The target is a fibronectin type-III domain of human neuronal cell adhesion molecule. The site is a face of beta strands and their adjoining loops.

Target sequence: QAVNPRISNLTAAAAETYANISWEYEGPEHVNFYVEYGVAGSKEEWRKEIVNGSRSFFGLKGLMPGTAYKVRVGAVGDSGFVSSEDVFETGPA

The starting binder, a 90-residue helical minibinder: DESRSERYNEIIRKIDKGLNKIASGNTDDEEIIRKLVKDVFRFNDLPDDDDDDDDDDDDRRLERRLNRLIRRFLRLIRRLRRRYRLRRRQ

Predicted complex (target, then binder):
């Protein structure tokens, strides 16, 4: 058992207007995950979603085609916040 | 009308079918990959269940199995698209 929680292997597979992501989590049970994402390089604030800790996957919808996105998945543990990030591109229209 | 367990099992079957098509060797087709990504997205429309009284062992077992299947699926999709991208050269 890890002393500190860890999120790893964040993976994204995108279609044109949505993307599925998955990750691995080591740490205490019963945390929630925070999924944040936004257009890469944009000044707009990222969208934020909460995912039940029993799941290690999520679907990002409402995305623009042909667009680069950044995504971050995080969790709050007793010893602080842990997260993992990835970038992906949606397919063309 | 469908129970949560029935919806989980339907999604698992769709993913298994997709993985079997890929394993059978006729699956460098981007259309099949796109369809598989689409099927997993529809699973995200399942409602989160915050009701502690409804958490039984069968639902937890199915959800853990689904976590693993989705992880394998996305890793495979990423690998196939990386191979496809390398063949095309940017």
């Amino acid at each position: 058992q890890a002393v500190n929680p860890r999120i790893s292997n964040l993976t994204a597979a995108a279609a044109e207007t949505y993307a599925n992501i998955s990750w691995e989590y080591e740490g205490p049970e019963h945390v929630n995950f925070y999924v944040e994402y936004g257009v890469a390089g944009s000044k707009e604030e990222w969208r934020k979603e909460i995912v039940n800790g029993s799941r290690s996957f999520f679907g990002l919808k409402g995305l623009m085609p042909g667009t680069a996105y950044k995504v971050r998945v995080g969790a709050v543990g007793d010893s602080g916040f842990v997260s993992s990030e990835d970038v992906f591109e949606t397919g063309p229209a | 009308d469908e129970s949560r367990s029935e919806r989980y099992n339907e999604i698992i079957r769709k993913i298994d079918k997709g993985l079997n098509k890929i394993a059978s060797g006729n699956t460098d087709d981007e259309e099949i990959i796109r369809k598989l990504v689409k099927d997993v997205f529809r699973f995200n429309d399942l409602p989160d269940d915050d009701d502690d009284d409804d958490d039984d062992d069968d639902d937890r077992r199915l959800e853990r199995r689904l976590n693993r299947l989705i992880r394998r699926f996305l890793r495979l999709i990423r690998r196939l698209r990386r191979r496809y991208r390398l063949r095309r050269r940017q």

The target's strands contribute T11, A13, A14, Y18 to S22, E24 and F57 to K61, and its loops add E16 and S54 to S56. The binder lays helices 2 and 3 across this face. Nothing here is measured in a lab: structures and outcomes alike are computed. Each variant carries swaps in the binder and is compared with the baseline, the best design up to that point.

Q: In which direction does R34Q/F41L/R71K shift predicted affinity?

A: Downward; affinity likely drops. In the baseline, the binder's R34 and R71 form salt bridges with the target's E16 and E24, while F41 rests against target Y18, G59 and K61. The variant cannot be placed reliably. Glutamine gives up a charge, leucine a flat ring and lysine some reach, and any of these might matter.

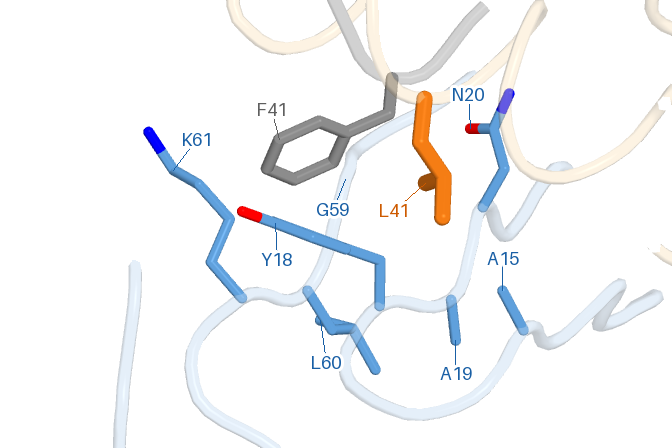
F41L near target Y18, G59 and K61, with the old side chain gray, the new one orange and target residues blue. These views use one predicted model apiece and draw its polar contacts as dashes; only those that persist from model to model count as bonds in the text.

Q: Is the E63D variant predicted to bind less well than the baseline?

A: No, about as well. Like glutamate, the shorter aspartate hydrogen-bonds to target S54 and pairs with target R55, so either acid seems to reach this loop. The baseline keeps E63.

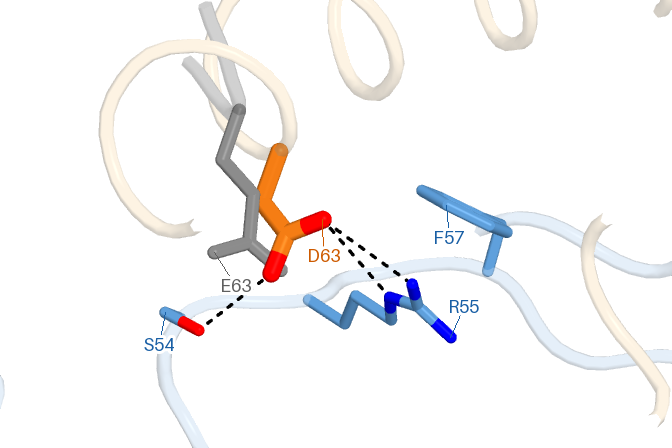
E63D beside target S54, R55 and F57.

Q: Up, down or flat: how does Y8T/L66E affect predicted binding?

A: Down, and the binder's position becomes uncertain. In the baseline, Y8 on helix 1 only grazes target R55, while L66 on helix 3 leans on target F57. A charge against that nonpolar ring is a plausible cost, though the swaps are not tested apart.

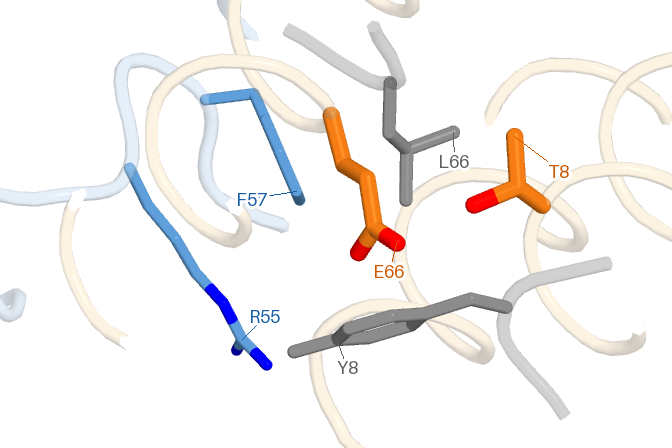
L66E and Y8T near target R55 and F57, with the variant laid onto the baseline's pose.

Q: Is V37L/F43Y/L66A expected to be favourable or unfavourable for binding?

A: Unfavourable, with no dependable pose. The binder's V37 sits against target A13 and Y18, and F43 and L66 both touch target F57. Adding a hydroxyl at 43 and trimming 66 may spoil the nonpolar cover of that ring, but no single swap can be blamed.

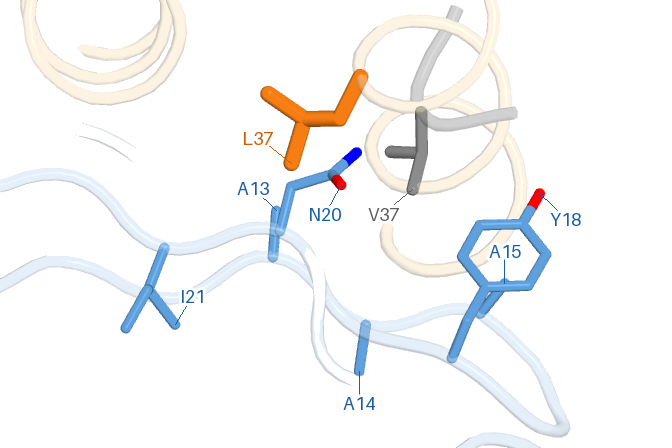
V37L near target A13, Y18 and N20, overlaid on the baseline's pose.

Q: Does the I77V version improve predicted binding over the baseline?

A: Yes, greatly, and it becomes the baseline. Valine touches target A13 just as isoleucine does, with a methyl group less. Elsewhere, binder Y8 gains a hydrogen bond to target R55, while R34 loses its bridge to target E16 and V37 leaves target Y18. The smaller side chain may let helix 3 settle better, although the contacts do not clearly explain so large a gain.

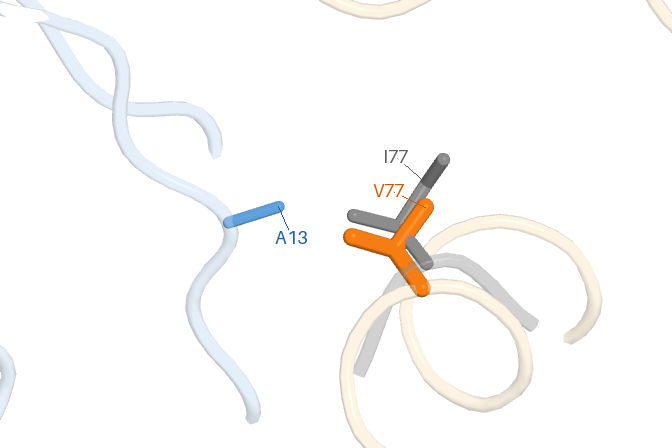
I77V beside target A13.

Q: Which way does R42D move predicted affinity?

A: Sharply downward. Neither residue at this helix 2 position has a lasting contact with the target, and the only contact lost is the hydrogen bond from binder Y8 to target R55. The contacts leave the drop largely unexplained; reversing a charge just before the binder's long acidic stretch may unsettle its own structure.

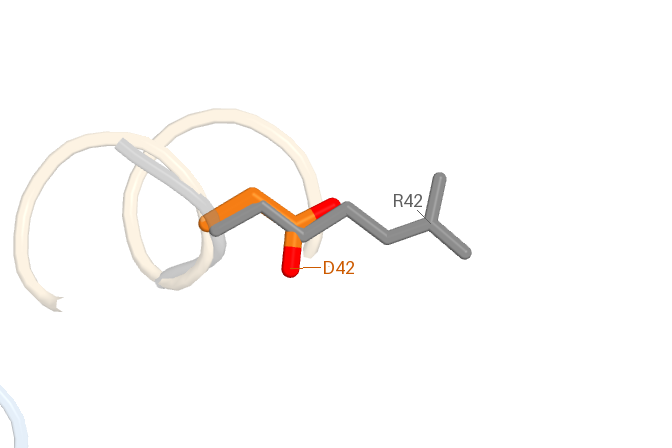
R42D, with no target residue close enough to be drawn.

Q: Does the F41H variant bind less well than the baseline in the prediction?

A: No, about equally well. Binder F41 touches target Y18, G59 and K61 and has a backbone hydrogen bond to N20, whereas histidine keeps only Y18. A ring against that tyrosine may be enough here. F41 stays.

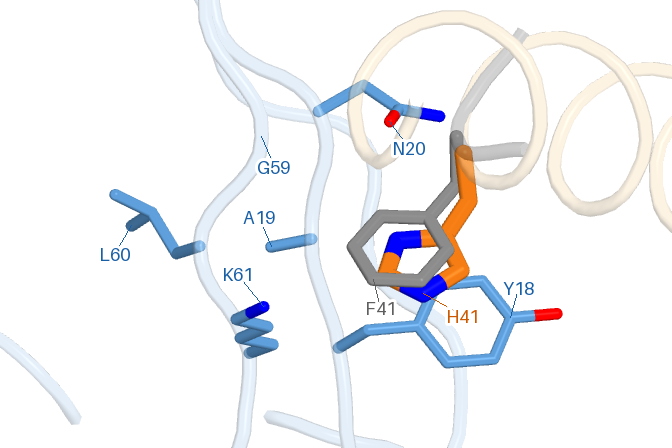
F41H among target Y18, N20, G59 and K61.

Q: Is predicted binding up, down or flat with E63P?

A: Far down. The glutamate's links to target S54 and R55 give way to an unresolved interface. Proline lacks the backbone NH that a helix uses for hydrogen bonding, so it may distort helix 3 as well as removing the acid.

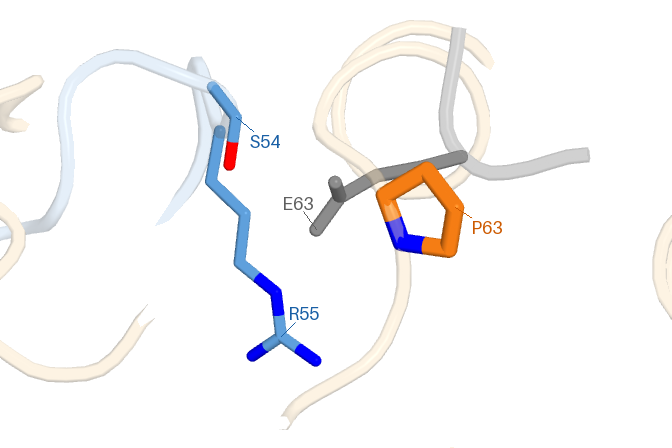
E63P by target S54 and R55, superimposed on the baseline's pose.

Q: Is R81M predicted to favour or disfavour binding?

A: It strongly disfavours it, leaving no trustworthy placement. Binder R81, late in helix 3, hydrogen-bonds to the backbone of target A14. Methionine is long too, but its side chain cannot donate that bond, which suggests the polar tip matters.

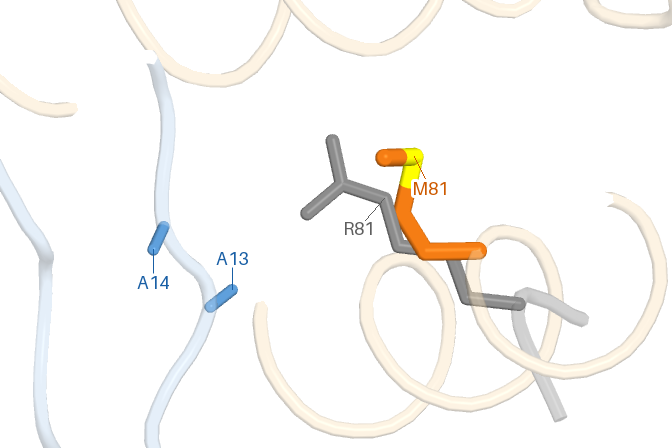
R81M next to target A13 and A14.

Q: Compared with the baseline, does R34D/N67G have improved predicted binding?

A: No, it declines steeply. Position 34 has no persistent target contact with either residue. Binder N67, however, hydrogen-bonds to the backbone of target S54 and S56 and lies against R55 and F57, while glycine merely brushes S56 and F57. Losing that amide is the likelier cause, though it is not isolated. A new salt bridge from binder R78 to target D86 does not make up the loss.

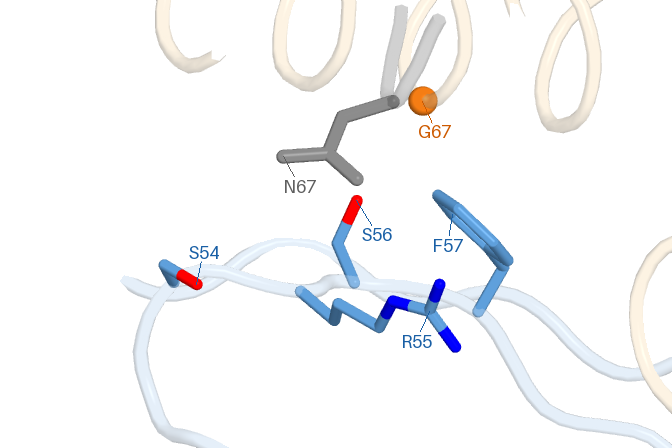
N67G facing target S54, R55, S56 and F57.

Q: In which direction is V40M/R81L expected to shift affinity?

A: Steeply downward, with no settled binding arrangement. Methionine adds length where binder V40 meets target N20, and leucine removes R81's hydrogen bond to target A14. The second change echoes R81M and could be sufficient, so little can be said about position 40.

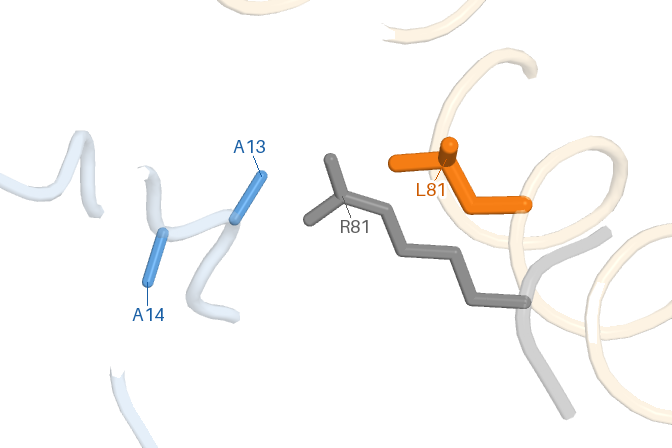
R81L near target A13 and A14, shown on the baseline's pose.

Q: Is the N67G/L74D variant modelled as binding less well than the baseline?

A: Yes, far less well, and its pose is unreliable. Besides losing N67's bonds to the target loop, it replaces L74, which lies over target N20, I21 and S22. Burying aspartate there would probably cost it its surrounding water, but N67G could also account for the decline.

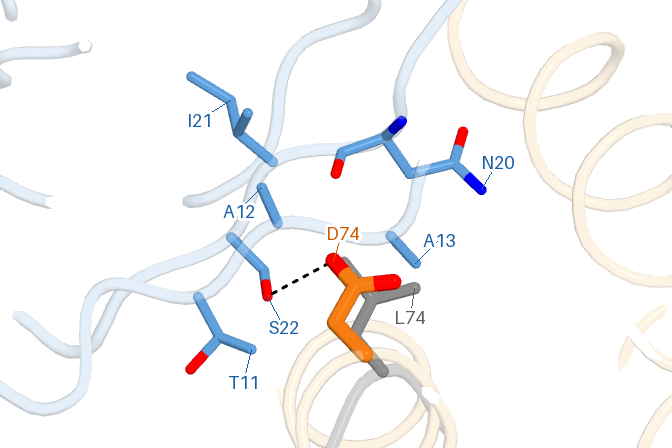
L74D over target N20, I21 and S22.

Q: Up, down or flat: what does K38T/I70S/L74M do to predicted binding?

A: Far down, with no clear docking position. In the baseline, binder K38 scarcely reaches target Y18, I70 presses on target F57, and L74 covers the N20 to S22 strand. Methionine stays nonpolar, so the small, polar serine facing F57 is a natural suspect, though the effects cannot be separated.

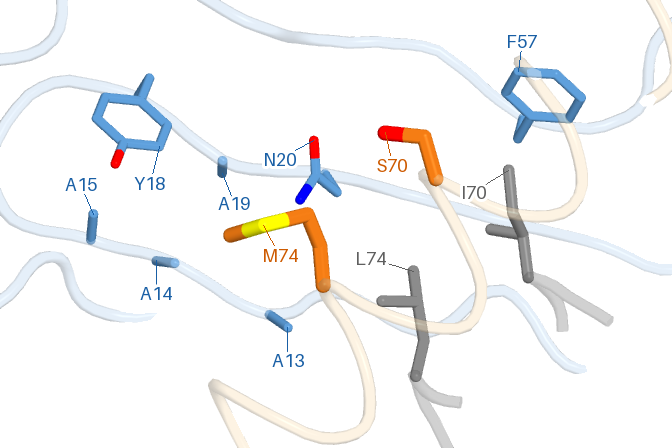
L74M and I70S near target N20 and F57, laid onto the baseline's pose.

Q: Does F43Y/D49S/E63K look favourable or unfavourable for predicted binding?

A: Very unfavourable; the complex is poorly defined. Binder D49 has no stable target contact, F43 meets target F57, and E63 pairs with target R55. Lysine at 63 could repel that arginine. F43Y has also appeared in an earlier losing variant and may share the blame.

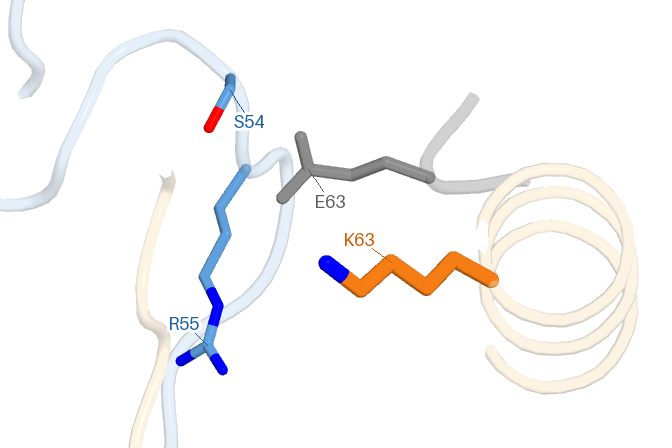
E63K by target S54 and R55.

Q: Does the S24A/V37L version improve on the baseline's predicted binding?

A: Yes, and both swaps join the baseline. Binder position 24, on helix 1, stays clear of the target, though alanine generally favours helices. Leucine at 37 keeps the backbone hydrogen bond to target N20 and reaches A13, which valine no longer touches. Binder K38, N67 and R78 also gain contacts with target Y18, S56 and D86, respectively. Better filling beside A13 is a plausible reason, and it hints that V37L's earlier loss came from its companion swaps or the older baseline.

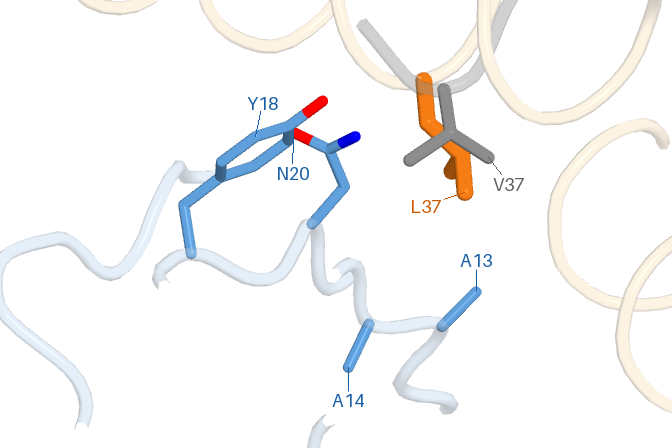
V37L beside target A13, Y18 and N20.

Q: Which way does D45Q/P47L/E63M shift predicted affinity?

A: Upward, and all three swaps are carried forward. Glutamine at 45 gives up a salt bridge to target K61, and methionine at 63 gives up the polar links to target S54 and R55. In exchange, M63 and L47 both lie against target R55 and F57, where P47 has no firm contact. Binder N44 gains hydrogen bonds to target N20, R55 and F58, while the Y8 to R55 and R78 to D86 links disappear. Nonpolar cover around F57 seems to outweigh the lost charge pairs, although the credit belongs to the set.

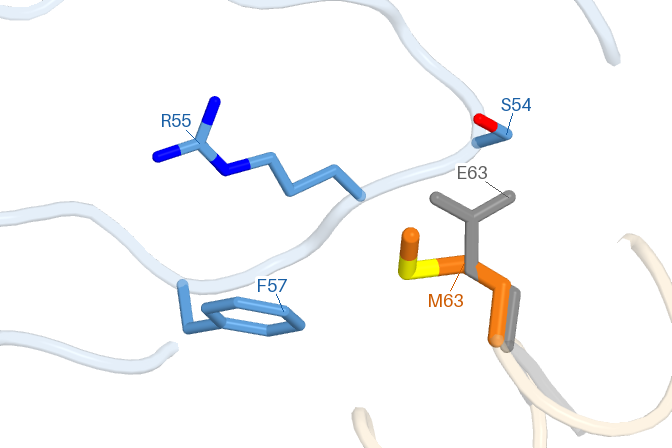
E63M near target S54, R55 and F57.

Q: Is the N44Q/R71F variant predicted to bind less well than the baseline?

A: No, about the same, so neither swap is kept. Glutamine at 44 preserves side-chain hydrogen bonds to target N20, R55 and F58 and adds one to G59, but the backbone bond to R55 goes. Phenylalanine at 71 spreads from target E24 to N9, S22 and W23. Binder R75 and R78 gain links to target T11 and D86, while F41 loses its bond to N20. Gains and losses may simply cancel.

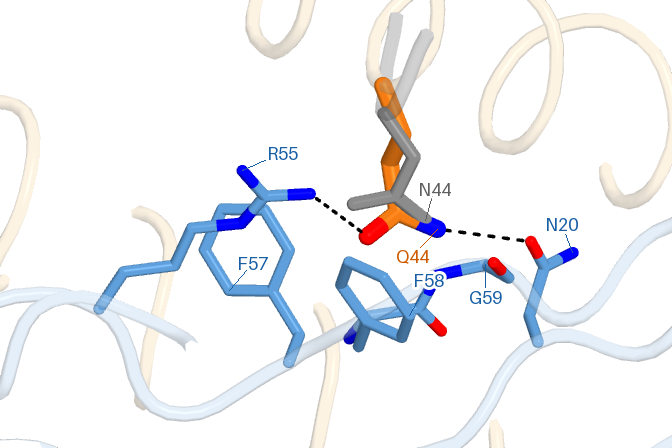
N44Q among target N20, R55, F57, F58 and G59.

Q: Is predicted binding up, down or flat for L47W?

A: Down. Leucine touches both target R55 and F57, whereas tryptophan touches only R55, and binder N44 loses its hydrogen bonds to R55 and F58. The large ring probably crowds this corner, and new salt bridges from binder R71 and R78 to target E24 and D86 do not compensate. L47 stays.

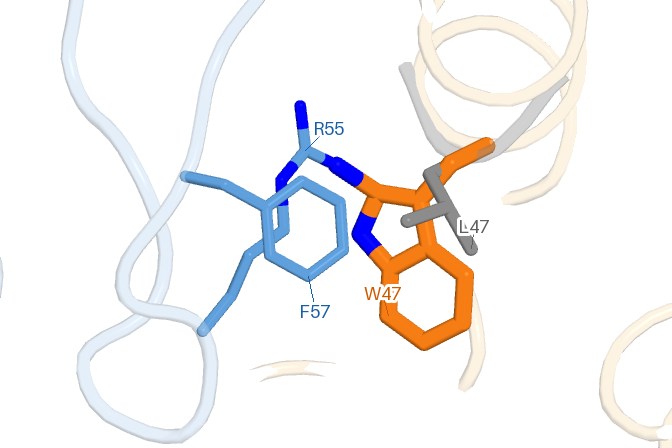
L47W beside target R55 and F57.

The best design overall carries S24A/V37L/D45Q/P47L/E63M/I77V. It is predicted to bind far better than the start, with a confidently modelled interface.

Its sequence: DESRSERYNEIIRKIDKGLNKIAAGNTDDEEIIRKLLKDVFRFNQLLDDDDDDDDDDDDRRLMRRLNRLIRRFLRLVRRLRRRYRLRRRQ

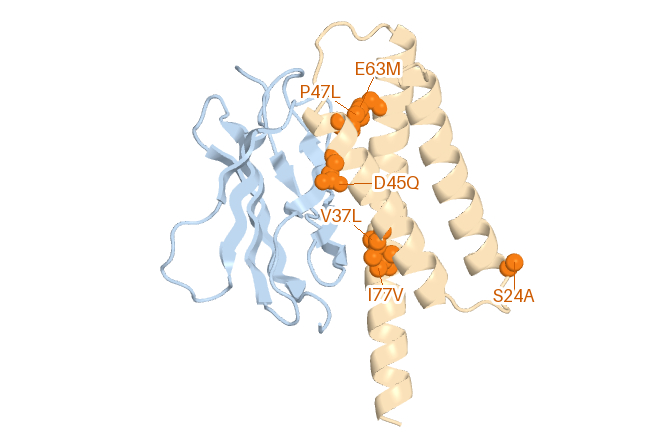
The final complex, with the target pale blue, the binder pale orange and side chains that differ from the start as orange spheres.

For this target, the predictions favour nonpolar side chains around its F57, supplied by binder F43, L47, M63, L66 and I70, though most of that evidence comes from combined swaps. Position 63 also accepts either acid. Against target A13, valine at 77 is clearly preferred to isoleucine, and leucine at 37 appears to fit. Binder L74 covers the target's N20 to S22 strand, and a ring at 41, phenylalanine or histidine, meets its Y18.

The favoured polar contacts often reach the target's backbone: arginine at 81 to A14, asparagine at 67 to S54 and S56, and an amide at 44 to F58 as well as to N20 and R55. Added salt bridges to target E24 or D86 are no guarantee of a predicted gain.

The predictions argue against proline at 63, tryptophan at 47, a nonpolar residue at 81 and aspartate at 42, even though that last position is clear of the target. With less certainty, they also disfavour glycine at 67, lysine at 63, aspartate at 74, and shrinking or adding polarity to the side chains at 43, 66 and 70.